# Shaping an antibody against an IclR-type domain

The target is an HTH iclR-type domain-containing protein from Microbacteriaceae.

Target sequence: MADLSCLELQLALNTVEGVELMRALDSGPLTLSDLGRHTGVDVLPLARITRTLMGYGVLVRRQNGEYARTDISAREAVAH

Starting antibody Fv, with heavy (H:) and light (L:) chains each numbered sequentially: VH: QVQLQQSGAELVKPGASVKLSCKASGYTFTDYPINWVRQRPEQGLEWIGWIVPRNGKTQYNEKFKGKATLTTDTSSSTAYMQLSRLTSEDSAVYFCARFDYPRMSVYWGQGTLVTVSA VL: DIVMTQSPATLSVTPGDRVSLSCRASQSISTRLHWYQQKSHESPRLLIKYAGQLASGIPSRFSGSGSGSDFTLSINSVEPEDVGVYYCQNDDTRTLTFGAGTKLELK

The predicted pose of the binder on its target:
Amino acid sequence: MADLSCLELQLALNTVEGVELMRALDSGPLTLSDLGRHTGVDVLPLARITRTLMGYGVLVRRQNGEYARTDISAREAVAH
Amino acid sequence: QVQLQQSGAELVKPGASVKLSCKASGYTFTDYPINWVRQRPEQGLEWIGWIVPRNGKTQYNEKFKGKATLTTDTSSSTAYMQLSRLTSEDSAVYFCARFDYPRMSVYWGQGTLVTVSA
Amino acid sequence: DIVMTQSPATLSVTPGDRVSLSCRASQSISTRLHWYQQKSHESPRLLIKYAGQLASGIPSRFSGSGSGSDFTLSINSVEPEDVGVYYCQNDDTRTLTFGAGTKLELK
């Protein structure tokens, strides 16, 4: 695993926006619009954060457009 | 039990501002956005905007930009809406509401009547 | 933005009637459509969520159907307490949009 890829994951998860996104998903899977309503993060940054987290296997996108946590993301997300 | 308790009725003159409050209880205030909705006499529901209490971020209906300003005080679990430069067209009942996604458990305040009269 | 069109504007009924209220969206919103009831001098009450799911505590005479852009609220047998205004609402984007409402009244 490249050091740059680990850093990108840590930056996404350790920002205010990343922390709020992960907390919003505590109640279950959410669409991008619902994530925006929960976090207040603007559309473009939100799409970028979710895309990054999917790339690392932290999130998965369901067929209905909802984003859900994976088991890997929970353990790795809280590691500081 | 989730409750949203709104401030009492307001009678104000044209050109004034008013600040309405919505006190939340029965849940973690910072976990969910607060929405505001207007209902003018004999008219439908109009969404004004939402605010995220944890960080103060907002989304407004374009119609209400410049008219409404949403804020919160997390220490008192209270959301506020300031309405500025009031006219008779602003006379309405104003609701706050918590929309819970994805479960869609919706909780409404009782509404605050604002009357703008010369 | 998404426009929600409700019809009819007013519906006069007799208790026991089966009625249907229409809501159409200006673009597809999949099932992101909710129905509210508002009685005189009250806050709105959620009836149907996600086009077809009955909200908690709502009588089974209420039902919803549709997906995409064409949605229907049905009341199998209207009761006198059902008088009020019915609103559809979408939240398929970051914003919320309500329809203008259908007023249900007794003849």

All structures and binding effects here are computed predictions, not measurements.

## The CDR-H2 loop

Q: Trial 1 puts aspartate in place of H:Asn55, which hydrogen-bonds to the target's Glu20 and Thr39 backbone (target residues carry no prefix). What is the predicted effect on binding?

A: Strongly negative against the starting design. No reliable binding mode emerges, probably because aspartate cannot donate those hydrogen bonds and repels Glu20.

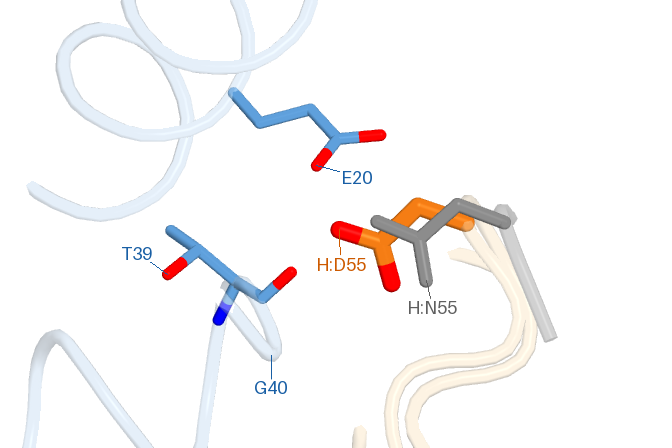
Aspartate in place of H:Asn55, overlaid on the earlier pose near Glu20 and Thr39, with the old side chain gray, the new one orange and target residues blue. Here and below, any dashes link polar atoms that lie close in one sampled model; the text counts only contacts that most of the models share.

Q: Trial 2 puts glutamine in place of H:Arg54, which lies against Glu20 and the like-charged Arg23. Is the variant predicted to bind less well?

A: Yes, far less well, with no dependable placement. Arginine's reach and attraction to Glu20 may outweigh any repulsion from Arg23.

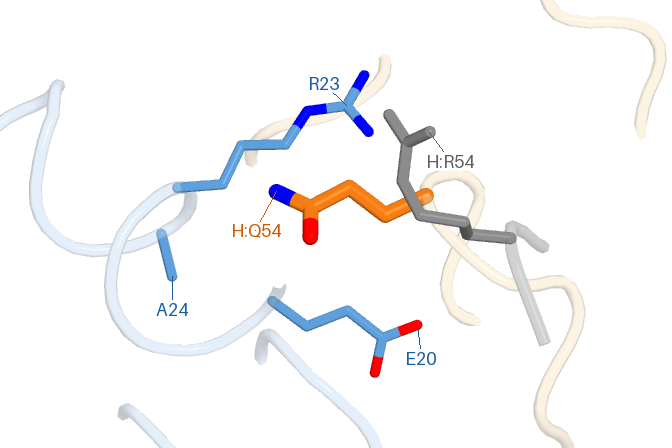
Glutamine in place of H:Arg54, near Glu20 and Arg23.

## The loops around the target's Arg37

Q: Trial 3 puts asparagine in place of H:Val52, glutamate in place of H:Arg54 and glutamine in place of L:Arg94. The valine touches His38 and Thr39, H:Arg54 borders Glu20, and L:Arg94 touches Val43 and hydrogen-bonds to Arg37 and Val41. What affinity change is expected?

A: A large decrease, leaving the complex uncertain. An acid beside Glu20 is a suspect, but no mutation is isolated.

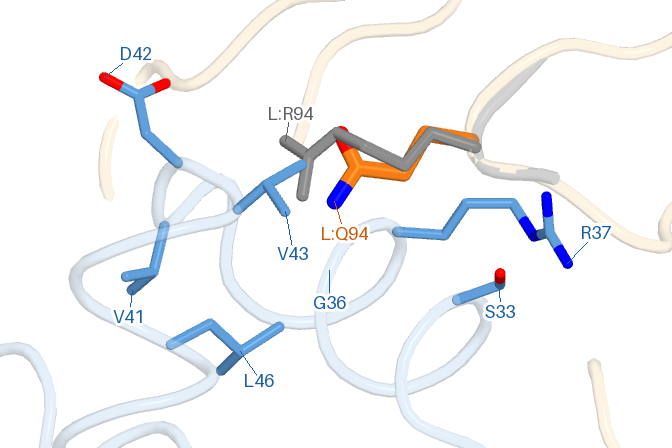
Glutamine in place of L:Arg94, overlaid on the earlier pose near Arg37, Val41 and Val43.

Q: Trial 4 puts leucine in place of H:Ser105, alanine in place of L:Asp92 and, again, glutamine in place of L:Arg94. The serine has no lasting target contact, and the aspartate's backbone bonds to Ser33. What is the predicted effect?

A: Strongly negative, without a credible docking. Glutamine at L:94 recurs from trial 3, which is suggestive but inconclusive.

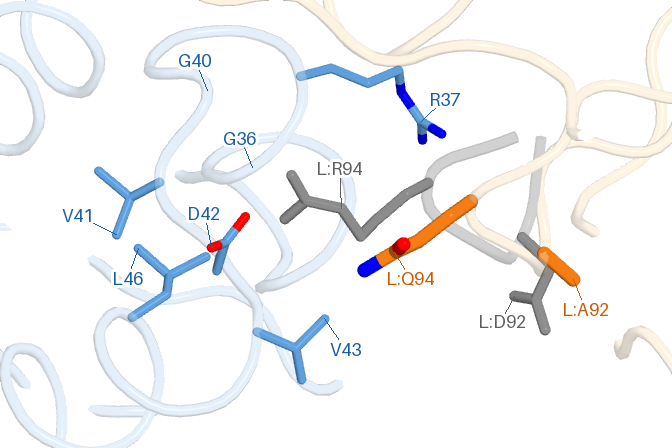
Glutamine in place of L:Arg94 and alanine in place of L:Asp92, overlaid on the earlier pose near Arg37 and Val43.

Q: Trial 5 puts arginine in place of L:Leu96, which grazes Arg37. Is this variant predicted to bind less well?

A: Yes, far less well, and its position is unresolved. A long positive side chain probably crowds and repels Arg37.

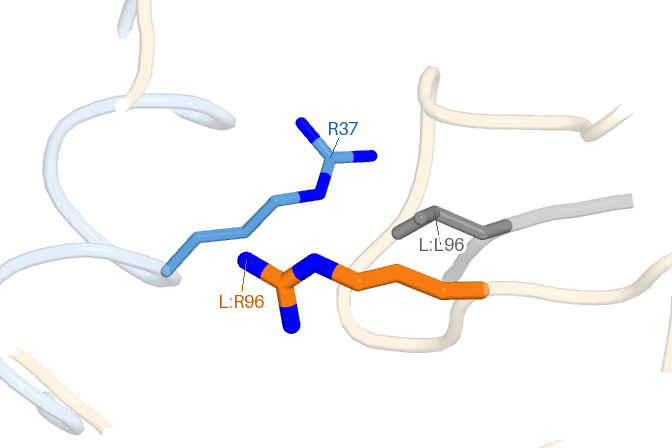
Arginine in place of L:Leu96, near Arg37.

Q: Trial 6 puts alanine in place of H:Pro33, which brushes Arg37, and tryptophan in place of L:Arg94, the partner of Arg37, Val41 and Val43. What affinity change is expected?

A: An increase, making this the best design so far. Tryptophan gives up the hydrogen bonds but covers Ser33, Gly36, Val43 and Leu46, while alanine still brushes Arg37. Nearby contacts shift, and H:Asp31 gains a backbone bond to His38. Burying a partly hydrophobic patch plausibly helps, though either mutation could contribute.

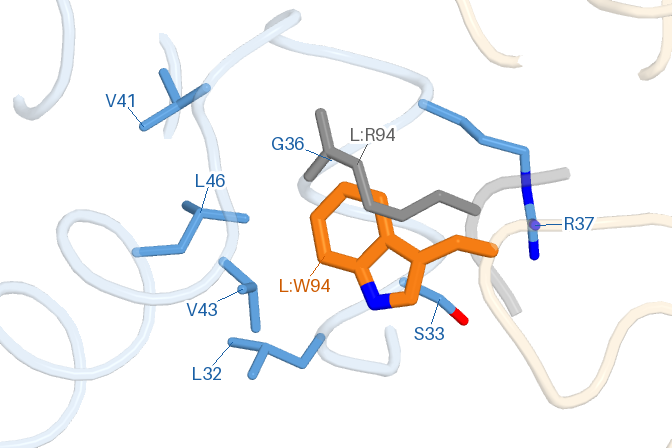
Tryptophan in place of L:Arg94, near Ser33, Gly36, Val43 and Leu46.

## The CDR-H3 loop

Q: Trial 7 puts threonine in place of H:Tyr101 and asparagine in place of H:Pro102. Tyrosine rests against Asp34 and Arg37, with a backbone bond to His38, and proline meets Ser27, Gly28 and Leu30. What is the predicted effect?

A: Strongly negative against the trial 6 design, with no convincing complex. Either mutation might disturb the loop's fit.

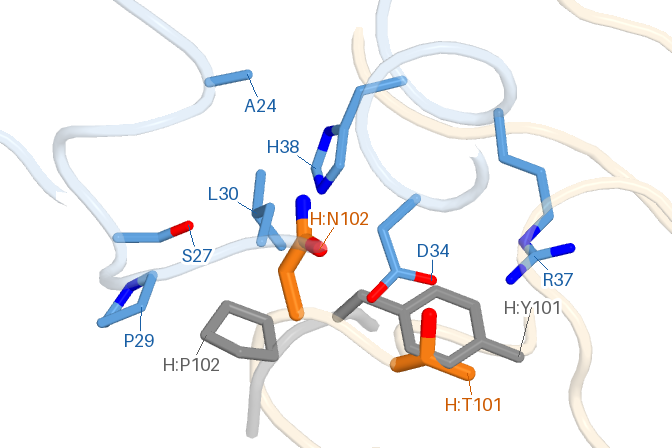
Threonine in place of H:Tyr101 and asparagine in place of H:Pro102, overlaid on the earlier pose near Leu30, Asp34 and His38.

Q: Trial 8 puts only valine in place of H:Pro102, beside Ser27, Gly28 and Leu30. Is the variant predicted to bind less well?

A: Yes, far less well, with no reliable placement. Valine is also small and nonpolar, so proline's backbone constraint may be what matters.

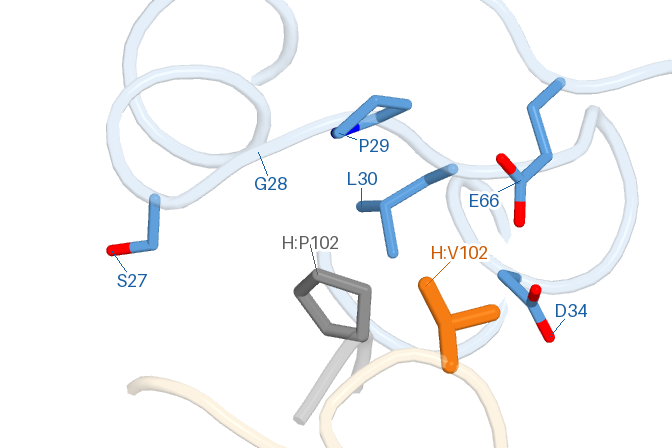
Valine in place of H:Pro102, near Ser27, Gly28 and Leu30.

Q: Trial 9 puts tyrosine in place of H:Arg54, now salt-bridged to Glu20, and tryptophan in place of H:Tyr101, beside Asp34 and Arg37. What affinity change is expected?

A: A large decrease, and the binding mode is uncertain. Losing the arginine could suffice, as in trial 2, so tryptophan's role is unclear.

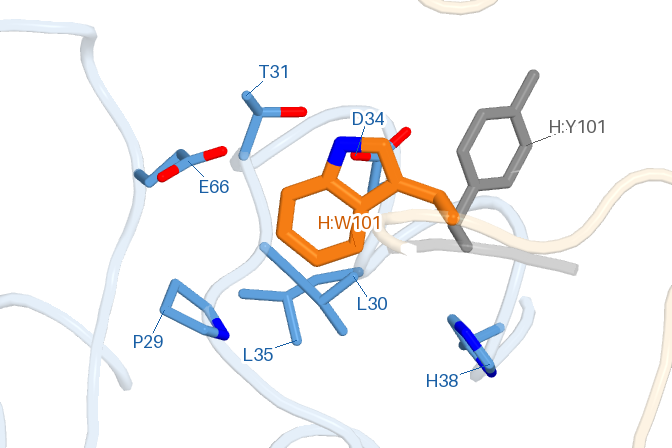
Tryptophan in place of H:Tyr101, overlaid on the earlier pose near Leu30, Asp34 and His38.

## CDR-L3 and its neighbours

Q: Trial 10 puts only alanine in place of L:Asp92, which now just grazes Ser33. What is the predicted effect?

A: Positive, and alanine joins the trial 6 mutations in the best design so far. The faint contact is unchanged and offers no explanation. Removing a negative charge in the vicinity of Asp34 may help.

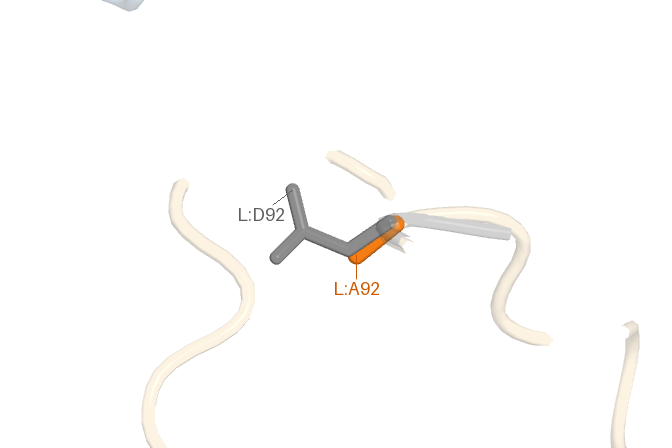
Alanine in place of L:Asp92, with no target residue close enough to draw.

Q: Trial 11 puts glutamate in place of L:Ala92, still at the edge of Ser33. Is the variant predicted to bind less well?

A: Yes, less well. Glutamate also skims Ser33, and H:Val52 loses touch with Arg37. Both acids trail alanine, suggesting that negative charge is unwelcome here.

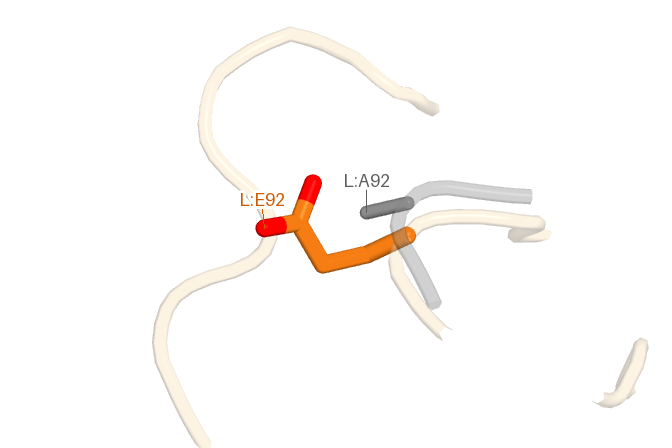
Glutamate in place of L:Ala92, with no target residue close enough to draw.

Q: Trial 12 puts phenylalanine in place of H:Tyr32, which leans on His38, and asparagine in place of L:Thr93, whose backbone bonds to Arg37. What affinity change is expected?

A: None to speak of, so neither is kept. Both contacts survive, presumably because neither needs the lost hydroxyl groups.

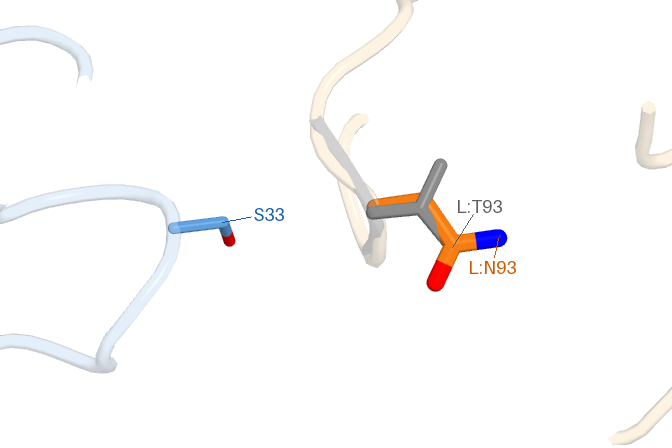
Asparagine in place of L:Thr93, near Ser33.

Q: Trial 13 puts glutamate in place of H:Tyr101, tyrosine in place of L:Arg32 and tyrosine in place of L:Trp94. The first two old residues meet Asp34, the arginine through a salt bridge, and tryptophan covers Val43 and Leu46. What is the predicted effect?

A: Strongly negative, with no trustworthy docking. Asp34 would lose a positive partner and face an acid, though the smaller ring at L:94 may also matter.

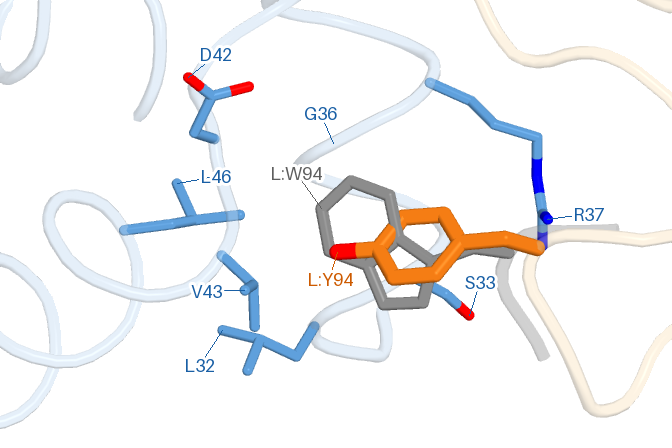
Tyrosine in place of L:Trp94, overlaid on the earlier pose near Ser33, Val43 and Leu46.

Q: Trial 14 puts asparagine in place of L:Thr95, which lightly touches Arg37. Is the variant predicted to bind less well?

A: Yes, less well. Asparagine makes no lasting contact. So faint a loss explains little, but threonine may support the loop's shape.

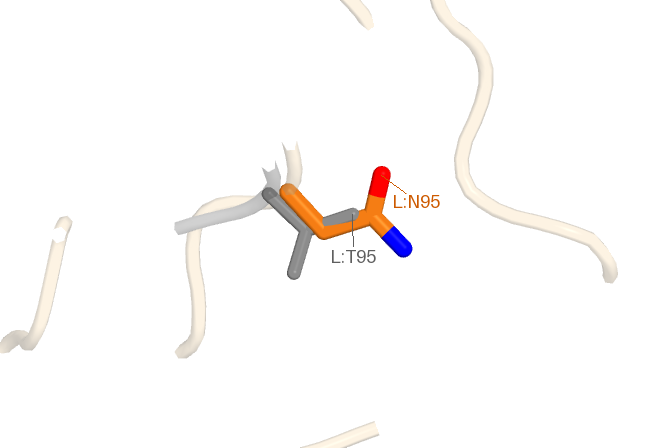
Asparagine in place of L:Thr95, with no target residue close enough to draw.

## The heavy chain around His38

Q: Trial 15 puts phenylalanine in place of H:Asp31, whose backbone bonds to His38. What affinity change is expected?

A: An increase over the trial 10 design, and the mutation is kept. The bond persists and the ring meets Arg23. H:Arg54 loses its Glu20 salt bridge and takes over from H:Asn55 in bonding to Thr39's backbone. Added ring contact, or one less acid near Glu20, may explain the gain.

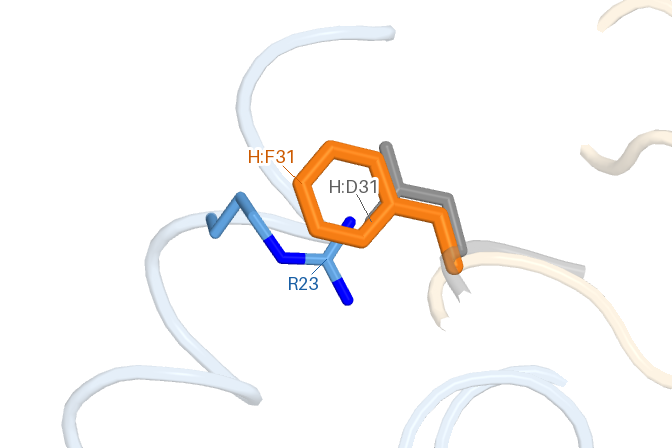
Phenylalanine in place of H:Asp31, near Arg23.

Q: Trial 16 puts proline in place of H:Tyr32, asparagine in place of H:Tyr101 and lysine in place of H:Ser105. The first tyrosine touches His38, the second Asp34, Arg37 and His38, and the serine has no steady partner. What is the predicted effect?

A: Positive, and all are kept. Proline still meets His38, asparagine hydrogen-bonds to Asp34 while retaining the His38 backbone bond, and lysine makes no steady contact. H:Phe31 leaves Arg23 and His38 for Val16, Glu17 and Glu20. A polar partner plausibly suits Asp34, but the credit cannot be divided.

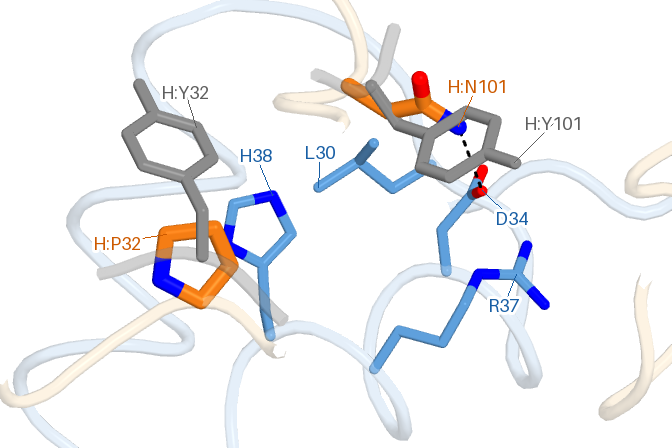
Asparagine in place of H:Tyr101 and proline in place of H:Tyr32, near Asp34, Arg37 and His38.

## What the target wants

The overall best design comes from trial 16, with a confidently modelled interface and far better predicted binding than the start.

Final sequences: VH: QVQLQQSGAELVKPGASVKLSCKASGYTFTFPAINWVRQRPEQGLEWIGWIVPRNGKTQYNEKFKGKATLTTDTSSSTAYMQLSRLTSEDSAVYFCARFDNPRMKVYWGQGTLVTVSA VL: DIVMTQSPATLSVTPGDRVSLSCRASQSISTRLHWYQQKSHESPRLLIKYAGQLASGIPSRFSGSGSGSDFTLSINSVEPEDVGVYYCQNDATWTLTFGAGTKLELK

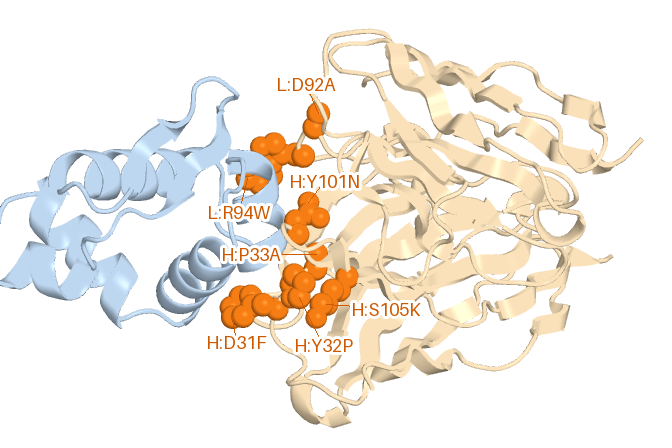
The whole final complex, target pale blue and binder pale orange, with side chains that differ from the start as orange spheres.

The predictions favor enclosing Arg37 with backbone hydrogen bonds from H:Ala33, L:Asp91 and L:Thr93, and nonpolar contact from H:Trp50 and L:Leu96. For Asp34, they favor a positive charge at L:32 and a hydrogen-bond donor at H:101. Large rings suit the flanks: L:Trp94 over Val43 and Leu46, and H:Phe31 beside Val16. Several of these preferences rest on combined mutations or modelled contacts alone.

They also favor keeping H:Pro102 against Leu30, H:Asn55 as a donor (finally to Glu17 and Thr39), L:Thr95, and H:Arg54, although that arginine ends up touching only Val16. A small neutral residue suits L:92. The mutations to avoid are acids at H:55 or L:92, arginine at L:96, and replacement of H:Arg54 or H:Pro102.